An antibody Fv against a Paenibacillus transposase-domain protein

A lone glutamate sits among the lysines and arginines of this largely helical site, beside a hydrophobic patch. The target is a Paenibacillus protein containing a Tn5 transposase dimerisation domain, and the sequence may cover only one domain. All structures and binding effects here are computed, not measured in a laboratory.

Target sequence: MYSIIAIEILSLTYLARETPDASCALFFKQEEWQVLHRIANRTTVVPDVSPTIHEAVACLAKLGGFLGRKSDGEPGVKVIWKGLRELRIVFENWHSI

Starting antibody Fv: VH: EVQLVQSGAEVKKPGESLKISCKGSGYTFTDYDIHWVRQAPGQRLEWMGSIDTDDGEPAYNQKFKDRFVFSLDTSVSTAYLQISSLKAEDTAVYYCARGVVSFLDYWGQGTTVTVSS VL: DIQMTQSPSSVSASVGDRVTITCSASQGIDYGLNWYQQKPGKAPKLLIYHAFIRQSGVPSRFSGSGSGTDFTLTISSLQPEDFATYYCQYYYDYTFTFGGGTKLEIK

Structure prediction before any mutation:
């Protein structure tokens, strides 16, 4: 999942704005978006079909500390970056569960 | 190897000030926040707050807003905790820790501060 | 503010025993809860994060579970090196809160 992410973050946030309904599988492998979905939504159930880019970004923002309260507005790039960083740590330790 | 190395023990009198350093190594310092945690003798861990190492924005636990200042020198991968107007109840071990978002994965060895008359 | 109640405050157990430590929040928390081990005179060490994910290098005898308001750390077969104080910690709105700790004594 993690490598050189700066370009991917900009692309992900751009595409979330421009094509929010496209599949997140363009950026994430199945095991990656399944883990993201599970920890962001506190569930063991994963969708049959990959989440959209919009949904994946919302999950990443949540992992980055974004509460989504009415007064919080929209998540920024920094929150999404923090979410990717947390997901990377989770994924690196996933096999320990 | 991720490491956080803190400055040495301090013995101080009430009313004095001190500054604890926390130097990170083995990782990109500006990618992770630095948190400060206090533990008075025999007591629980107490979160004091954090500082965002990318933009220098501190966040303080409301209890620690008055006399405690977090700062950085990113050129040497170091965070600082400054305590002014020391009181006897400031006697504690002060830890720095690296924060991802919701948890603290690596901790410094702690800095013992003793404040007595 | 969310209050954390950690129990028991202390426990004495034998090598090989199964030990369970609980942490309860005054209201539900979104990310689950983190667990730390602290040995006397040492810094805390992360054991479990996001309620059930083991940190790298943590033995498999340590496991976490729970959701909503109630969370559990379990040591499936207690070892002599597990003598320590255990803390839970939660995250909410950019703030961290630690539980009161559980001192584990091994006899």
């Amino acid at each position: 999942m993690y490598s050189i992410i700066a370009i991917e973050i900009l692309s992900l946030t751009y595409l979330a704005r421009e094509t929010p309904d496209a599949s997140c599988a363009l950026f994430f492998k199945q095991e990656e978006w399944q883990v993201l979905h599970r920890i962001a939504n506190r569930t063991t159930v994963v969708p049959d079909v990959s989440p959209t880019i919009h949904e994946a970004v919302a999950c990443l923002a949540k992992l980055g500390g974004f509460l989504g309260r009415k007064s919080d507005g929209e998540p920024g790039v920094k929150v999404i970056w923090k979410g990717l960083r947390e997901l990377r740590i989770v994924f690196e330790n996933w096999h320990s569960i | 190897e991720v490491q956080l190395v803190q400055s040495g023990a301090e013995v101080k009198k009430p009313g004095e000030s001190l500054k604890i350093s926390c130097k990170g190594s083995g990782y990109t310092f500006t990618d992770y926040d630095i948190h400060w945690v206090r533990q008075a003798p025999g007591q629980r861990l107490e979160w004091m707050g954090s500082i965002d190492t990318d933009d220098g924005e501190p966040a303080y636990n409301q209890k620690f807003k008055d006399r405690f200042v977090f700062s950085l020198d990113t050129s040497v991968s170091t965070a600082y905790l400054q305590i002014s107007s020391l009181k006897a109840e400031d006697t504690a071990v002060y830890y720095c820790a690296r924060g991802v978002v919701s948890f603290l994965d690596y901790w410094g060895q702690g800095t013992t501060v003793t404040v007595s008359s | 503010d969310i209050q954390m109640t950690q129990s028991p405050s202390s426990v004495s157990a034998s090598v090989g025993d199964r030990v369970t430590i609980t942490c309860s929040a005054s209201q539900g928390i979104d990310y689950g809860l983190n667990w730390y081990q602290q040995k006397p005179g040492k810094a805390p060490k992360l054991l479990i994060y996001h309620a059930f994910i083991r940190q790298s290098g943590v033995p498999s005898r340590f496991s976490g579970s729970g959701s909503g308001t109630d969370f559990t750390l379990t040591i499936s077969s207690l070892q002599p090196e597990d003598f320590a104080t255990y803390y839970c910690q939660y995250y909410y709105d950019y703030t961290f809160t630690f539980g009161g700790g559980t001192k584990l004594e091994i006899k």

Numbering runs sequentially along each chain rather than by an antibody scheme. In the starting model, that glutamate, target Glu86, accepts hydrogen bonds from heavy-chain Val101 and Ser102 and light-chain His50. Heavy-chain aspartates pair with target Lys78 and Lys82, while the light chain covers target Val90 and Trp94. Each candidate is made from, and compared with, the best design so far, called the reference.

When heavy-chain p.Val101Thr + light-chain p.Ile29Leu + light-chain p.Tyr94Asn is introduced into the reference, predicted binding holds steady. Heavy-chain Val101, in CDR-H3, lies against target Gly64, Lys82 and Glu86. Threonine has a similar shape but carries a hydroxyl, and it hydrogen-bonds to target Glu86 and the Leu63 backbone. Its contact with target Lys82 disappears, as does the salt bridge from heavy-chain Asp33 to that lysine, so gains and losses may cancel. Both light-chain positions are peripheral.

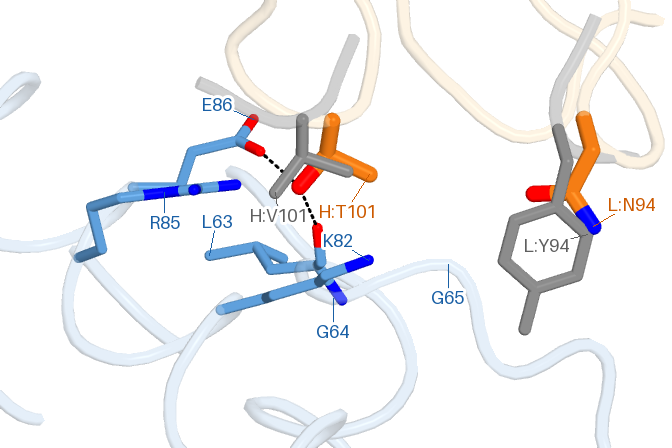
Heavy-chain p.Val101Thr + light-chain p.Tyr94Asn with target Gly64, Lys82 and Glu86, showing old side chains in gray, new ones in orange and target residues in blue. Throughout, dashed lines are the polar contacts of just the one model drawn; the text goes by what most predictions agree on, which may be fewer bonds.

Applied to this binder, light-chain p.Arg54Lys is predicted to be neutral for binding. The CDR-L2 arginine rests on target Ser96 and hydrogen-bonds to its backbone, whereas lysine only grazes target Asn93. The Ser96 contact therefore seems dispensable, and the reference stays.

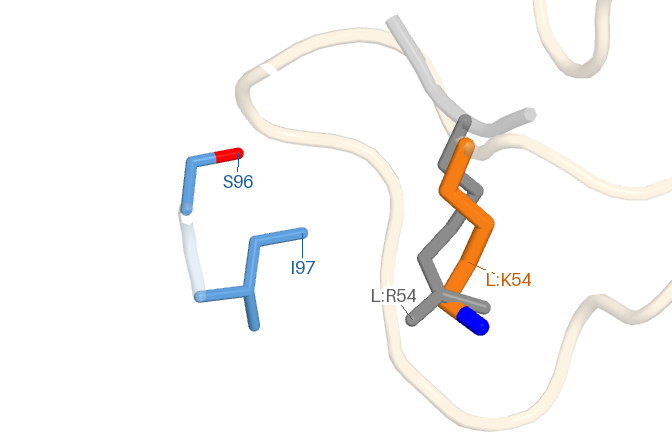
Light-chain p.Arg54Lys with target Ser96 and Ile97.

Benchmarked against the reference, heavy-chain p.Val101Ser + light-chain p.Ile53Thr + light-chain p.Tyr94Leu ranks lower for predicted binding. The complex cannot be modelled reliably, so the new contacts are unknown. Heavy-chain Val101 and light-chain Ile53, which covers target Val90, Trp94 and Ile97, both become smaller and more polar. Lost hydrophobic surface is a plausible cause, though no single change can be blamed.

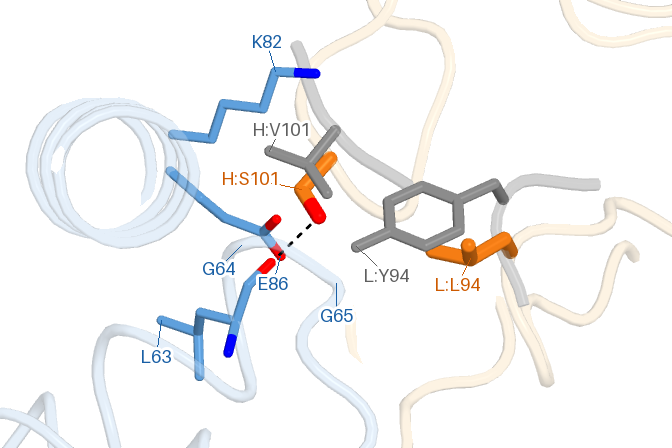
Heavy-chain p.Val101Ser + light-chain p.Tyr94Leu with target Gly64, Gly65 and Glu86.

Applied to the reference, light-chain p.Tyr49Arg is predicted to strongly disfavor binding. This framework tyrosine lays its ring against target Val90 and Asn93 and hydrogen-bonds to the latter. No dependable binding arrangement emerges with arginine. A flexible, charged side chain is probably a poor substitute for a flat ring over a nonpolar surface.

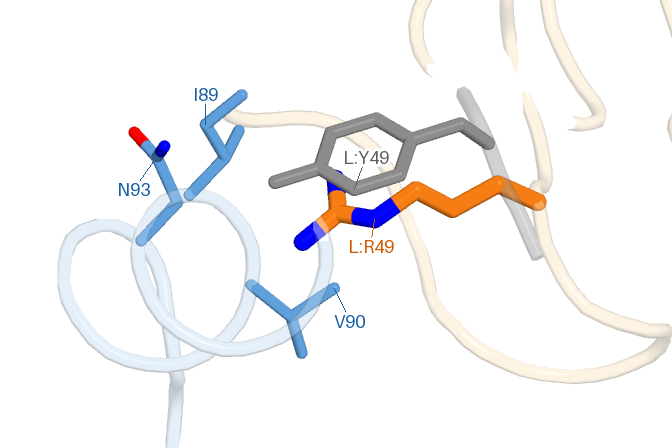
Light-chain p.Tyr49Arg with target Ile89, Val90 and Asn93.

When heavy-chain p.Val101Thr + light-chain p.Ile53Leu + light-chain p.Tyr94Asp is introduced, computed binding stays about the same. Heavy-chain Thr101 hydrogen-bonds to target Arg85 and Glu86, but heavy-chain Asp33 and Asp52 lose their salt bridges to target Lys82. Light-chain Leu53 keeps target Val90 and exchanges Trp94 and Ile97 for Ile39, while light-chain Asp94 finds no lasting partner. The exchanges appear to balance, and none is kept.

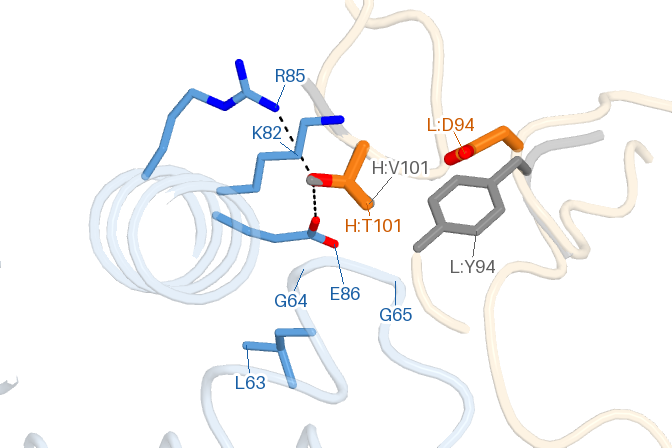
Heavy-chain p.Val101Thr + light-chain p.Tyr94Asp with target Gly65, Lys82, Arg85 and Glu86.

In this binder, light-chain p.Ile29Val is predicted to be neutral. Both isoleucine and valine merely brush target Arg42 from CDR-L1, so removing a carbon probably costs the interface little.

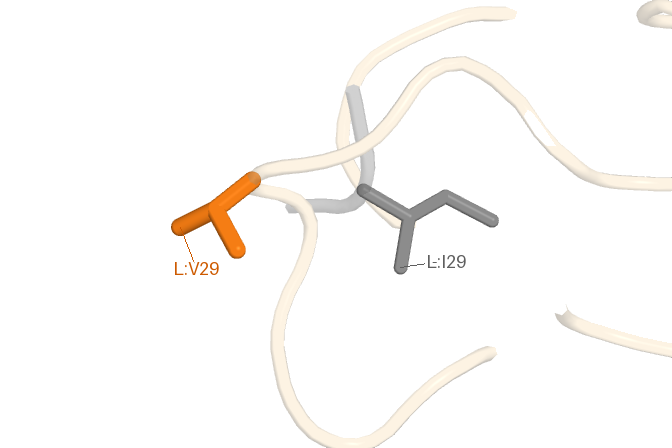
Light-chain p.Ile29Val, with no target residue close enough to be drawn.

Compared with the reference, heavy-chain p.Asp31Lys + heavy-chain p.Asp33Ala + heavy-chain p.Val101Tyr ranks far lower for predicted binding. The model is too uncertain to give new contacts. The changes put a positive charge near target Arg85, remove a salt-bridge partner of target Lys82, and place a large ring where valine fits against target Gly64. Repulsion, lost pairing and crowding could each contribute.

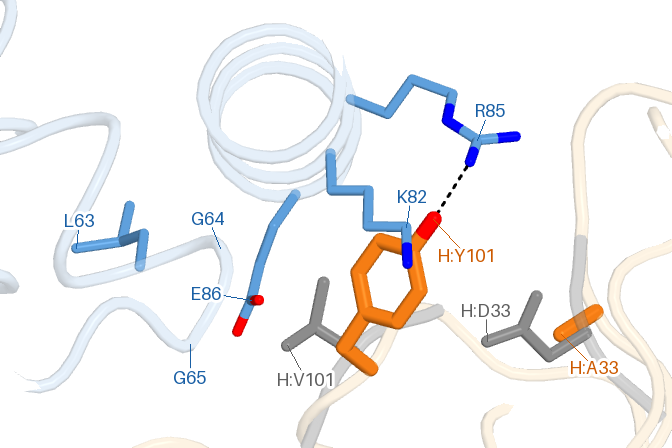
Heavy-chain p.Val101Tyr + heavy-chain p.Asp33Ala with target Gly64, Lys82 and Glu86.

Applied to the reference, light-chain p.Ala51Asp is predicted to strongly favor binding. The CDR-L2 alanine has no stable contact, whereas aspartate forms a salt bridge with target Arg42. Nearby, light-chain Asp30 shifts its backbone hydrogen bond from target Arg42 to Lys62, and light-chain His50 meets target Val90. Although heavy-chain Asp31 loses a hydrogen bond to target Arg85, the new charge pair likely outweighs this, turning an idle position into an anchor. This candidate becomes the reference.

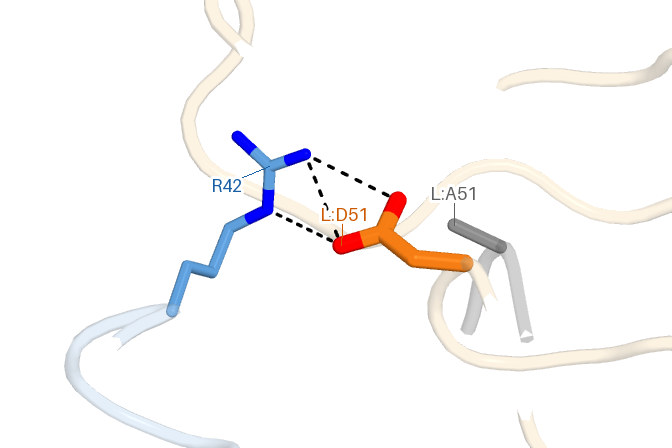
Light-chain p.Ala51Asp with target Arg42.

When heavy-chain p.Tyr32Phe + light-chain p.Tyr31Thr + light-chain p.Phe52Tyr is introduced, predicted binding improves. Without its hydroxyl, the ring at heavy-chain position 32 in CDR-H1 contacts target Arg85 as well as Ile89. That arginine trades a salt bridge with heavy-chain Asp31 for one with Asp33, and gains hydrogen bonds to the backbones of heavy-chain Asp31 and Val100. Light-chain Thr31 gives up target Lys62, and light-chain Tyr52 only skims the surface where phenylalanine lay on target Trp94 and Ile97. The rearrangement around Arg85 may explain the gain, but no change is isolated. All three pass into the new reference.

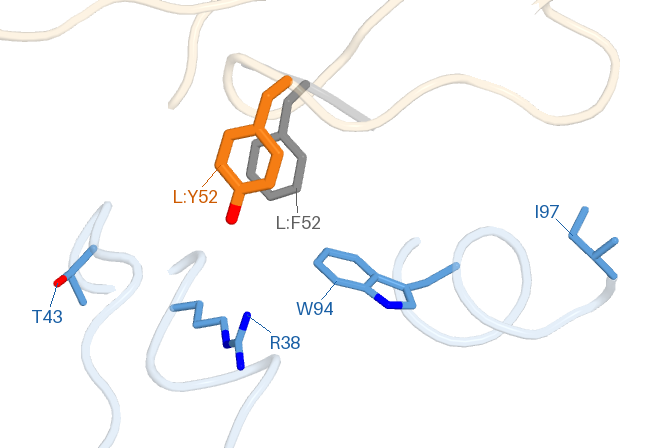
Light-chain p.Phe52Tyr with target Arg38, Thr43, Trp94 and Ile97.

Applied to this binder, heavy-chain p.Asp33Phe is predicted to be highly detrimental to binding. The CDR-H1 aspartate pairs with both target Lys82 and Arg85. Phenylalanine can lean on the lysine but balances neither charge, and the backbone hydrogen bonds to that arginine also vanish. Heavy-chain Asp31 takes over a salt bridge to it, apparently without making up the loss.

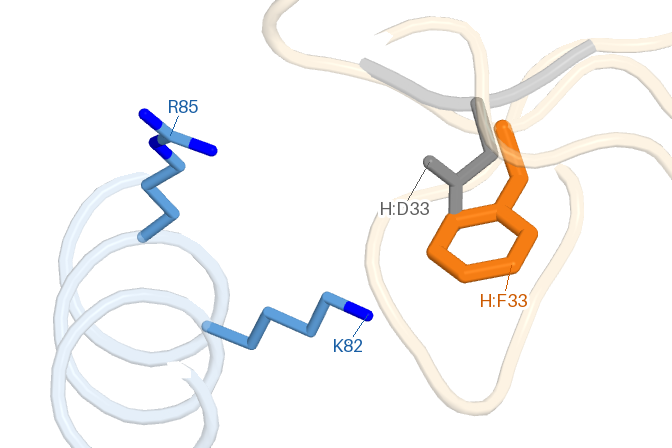
Heavy-chain p.Asp33Phe with target Lys82 and Arg85.

Benchmarked against the reference, heavy-chain p.Asp33Phe + heavy-chain p.Val101Thr + light-chain p.Ile29Leu ranks far lower for computed binding. Heavy-chain Phe33 again forfeits both salt bridges, and heavy-chain Asp52 also releases target Lys82. Heavy-chain Thr101 adds hydrogen bonds to target Leu63 and Glu86, while light-chain Leu29 keeps a backbone bond to target Arg42. Since the phenylalanine alone causes a large drop, it probably dominates here too.

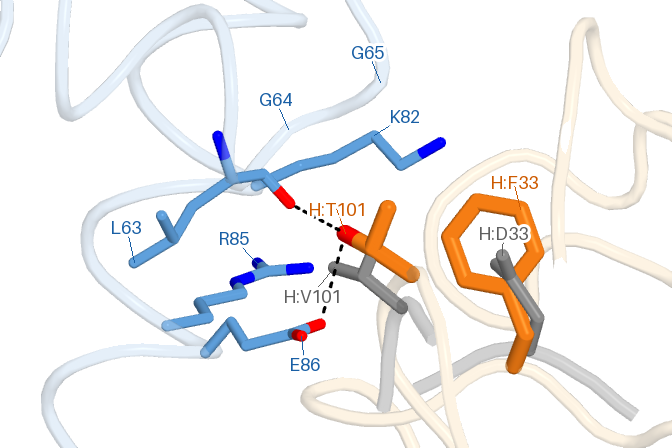
Heavy-chain p.Val101Thr + heavy-chain p.Asp33Phe with target Leu63, Lys82, Arg85 and Glu86.

Applied to the reference, heavy-chain p.Phe32His is expected to disfavor binding. Histidine still touches target Arg85 and Ile89, but neighboring heavy-chain Asp33 loses its salt bridge to the arginine. That bridge is also absent with tyrosine at this position, suggesting that a wholly nonpolar ring best holds the arginine in place.

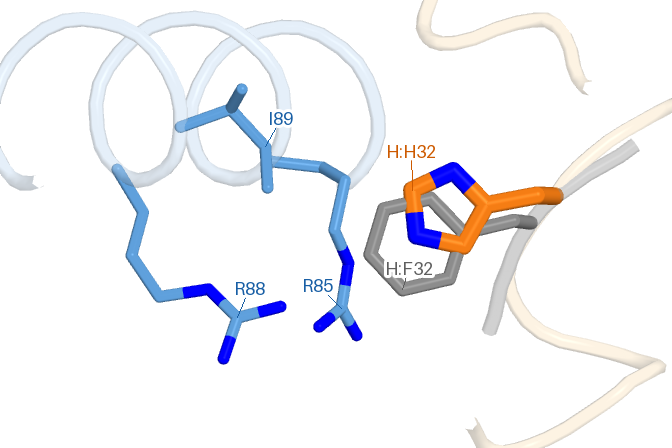
Heavy-chain p.Phe32His with target Arg85, Arg88 and Ile89.

When light-chain p.Arg54Leu is introduced, predicted binding is essentially unchanged. In this reference the arginine makes only a glancing contact with target Asn93, and leucine hydrogen-bonds to it through the backbone. As with lysine earlier, the side chain seems to matter little, and the change is not kept.

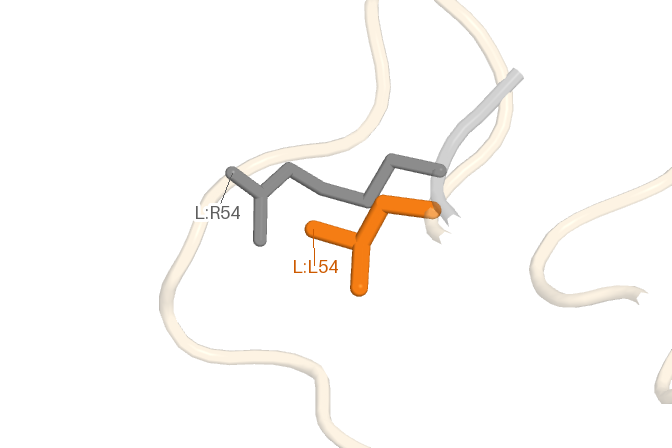
Light-chain p.Arg54Leu, with no target residue close enough to be drawn.

Applied on its own, light-chain p.Ile29Leu is predicted to be neutral for binding. This position now hydrogen-bonds to target Arg42 through its backbone, which either side chain leaves intact. That probably explains the tolerance.

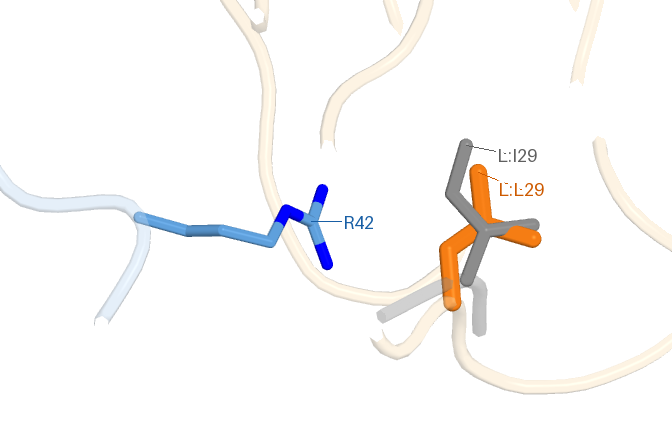
Light-chain p.Ile29Leu with target Arg42.

Set against the reference, light-chain p.Ser56Gly ranks about equally for modelled binding. The CDR-L2 serine is scarcely in contact with target Asn93, whereas glycine makes a backbone hydrogen bond to it. An extra bond at the rim, where water competes for partners, may be worth little. The reference stays.

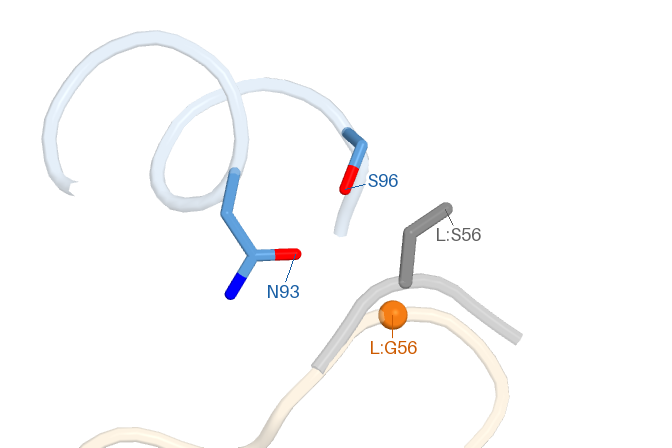
Light-chain p.Ser56Gly with target Asn93 and Ser96.

Applied to the reference, heavy-chain p.Phe32His + heavy-chain p.Val101Thr + light-chain p.Ile29Leu is predicted to strongly disfavor binding. Heavy-chain His32 loses target Ile89, and heavy-chain Asp33 and Val100 lose their hold on target Arg85, although heavy-chain Thr101 hydrogen-bonds to it. The drop exceeds that of histidine alone. Because the light-chain leucine is neutral by itself, the threonine probably adds to the cost.

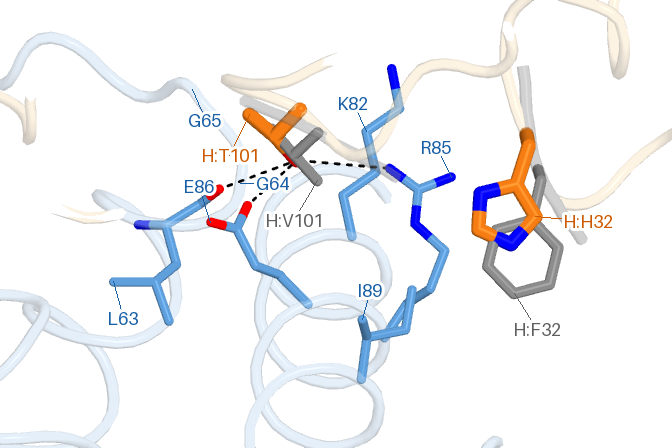
Heavy-chain p.Val101Thr + heavy-chain p.Phe32His with target Arg85, Glu86 and Ile89.

When heavy-chain p.Phe32His + heavy-chain p.Val101Thr + light-chain p.Ile53Val is introduced, predicted binding declines sharply. Light-chain Val53 retains the contact that isoleucine makes with target Trp94, while the same losses recur at target Arg85 and Ile89. This points to the shared heavy-chain pair as the likely cause.

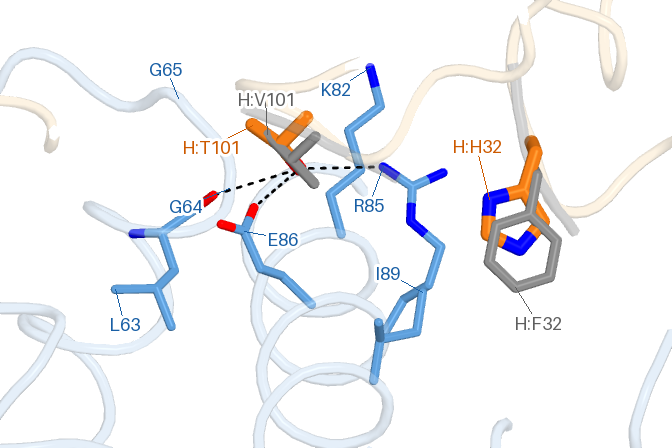
Heavy-chain p.Val101Thr + heavy-chain p.Phe32His with target Lys82, Arg85 and Ile89.

Applied to this binder, heavy-chain p.Val101Thr + light-chain p.Ile29Leu + light-chain p.Ile53Val is predicted to be detrimental to binding. Heavy-chain Thr101 hydrogen-bonds to target Leu63, Arg85 and Glu86, yet heavy-chain Asp33 and Val100 again lose that arginine. Light-chain Val53 also slips off target Trp94, so the blame cannot be assigned cleanly. Threonine, tolerated in combinations on the starting design, may cost more once there is a fuller network around target Arg85 to disturb.

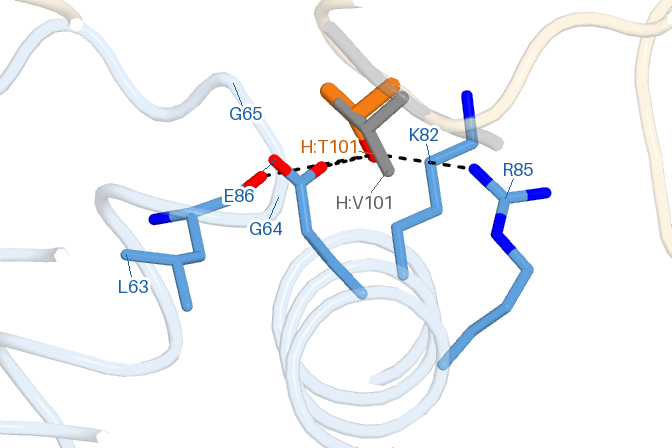
Heavy-chain p.Val101Thr with target Leu63, Arg85 and Glu86.

The best design overall carries light-chain p.Ala51Asp together with heavy-chain p.Tyr32Phe + light-chain p.Tyr31Thr + light-chain p.Phe52Tyr. Its predicted binding is far better than that of the start, and its interface is modelled with confidence.

Final antibody Fv: VH: EVQLVQSGAEVKKPGESLKISCKGSGYTFTDFDIHWVRQAPGQRLEWMGSIDTDDGEPAYNQKFKDRFVFSLDTSVSTAYLQISSLKAEDTAVYYCARGVVSFLDYWGQGTTVTVSS VL: DIQMTQSPSSVSASVGDRVTITCSASQGIDTGLNWYQQKPGKAPKLLIYHDYIRQSGVPSRFSGSGSGTDFTLTISSLQPEDFATYYCQYYYDYTFTFGGGTKLEIK

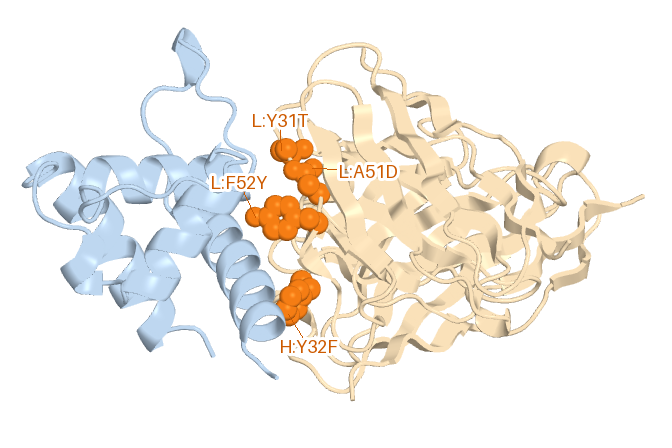
The final complex, with the target in pale blue, the binder in pale orange and side chains that differ from the start as orange spheres.

For this target, the predictions favor acidic side chains facing its positive charges. Light-chain Asp51 pairs with target Arg42, and heavy-chain Asp33 bridges target Lys82 and Arg85, each supported by a single change. Heavy-chain Asp52, Asp54 and Asp55 gather around target Lys78, though they are not varied. Target Glu86 takes hydrogen bonds from the CDR-H3 backbone, heavy-chain Ser102 and light-chain His50.

Between these polar contacts, the predictions favor a nonpolar ring at heavy-chain 32 against target Arg85 and Ile89, and tyrosine at light-chain 49 over target Val90 and Asn93. Less directly, they support compact valine at heavy-chain 101 and a hydrophobic residue at light-chain 53. Light-chain 29, 54 and 56 tolerate the changes tried. The predictions argue against removing the charge at heavy-chain 33, placing histidine at heavy-chain 32 or arginine at light-chain 49, and adding hydrogen bonds at the expense of the network around target Arg85.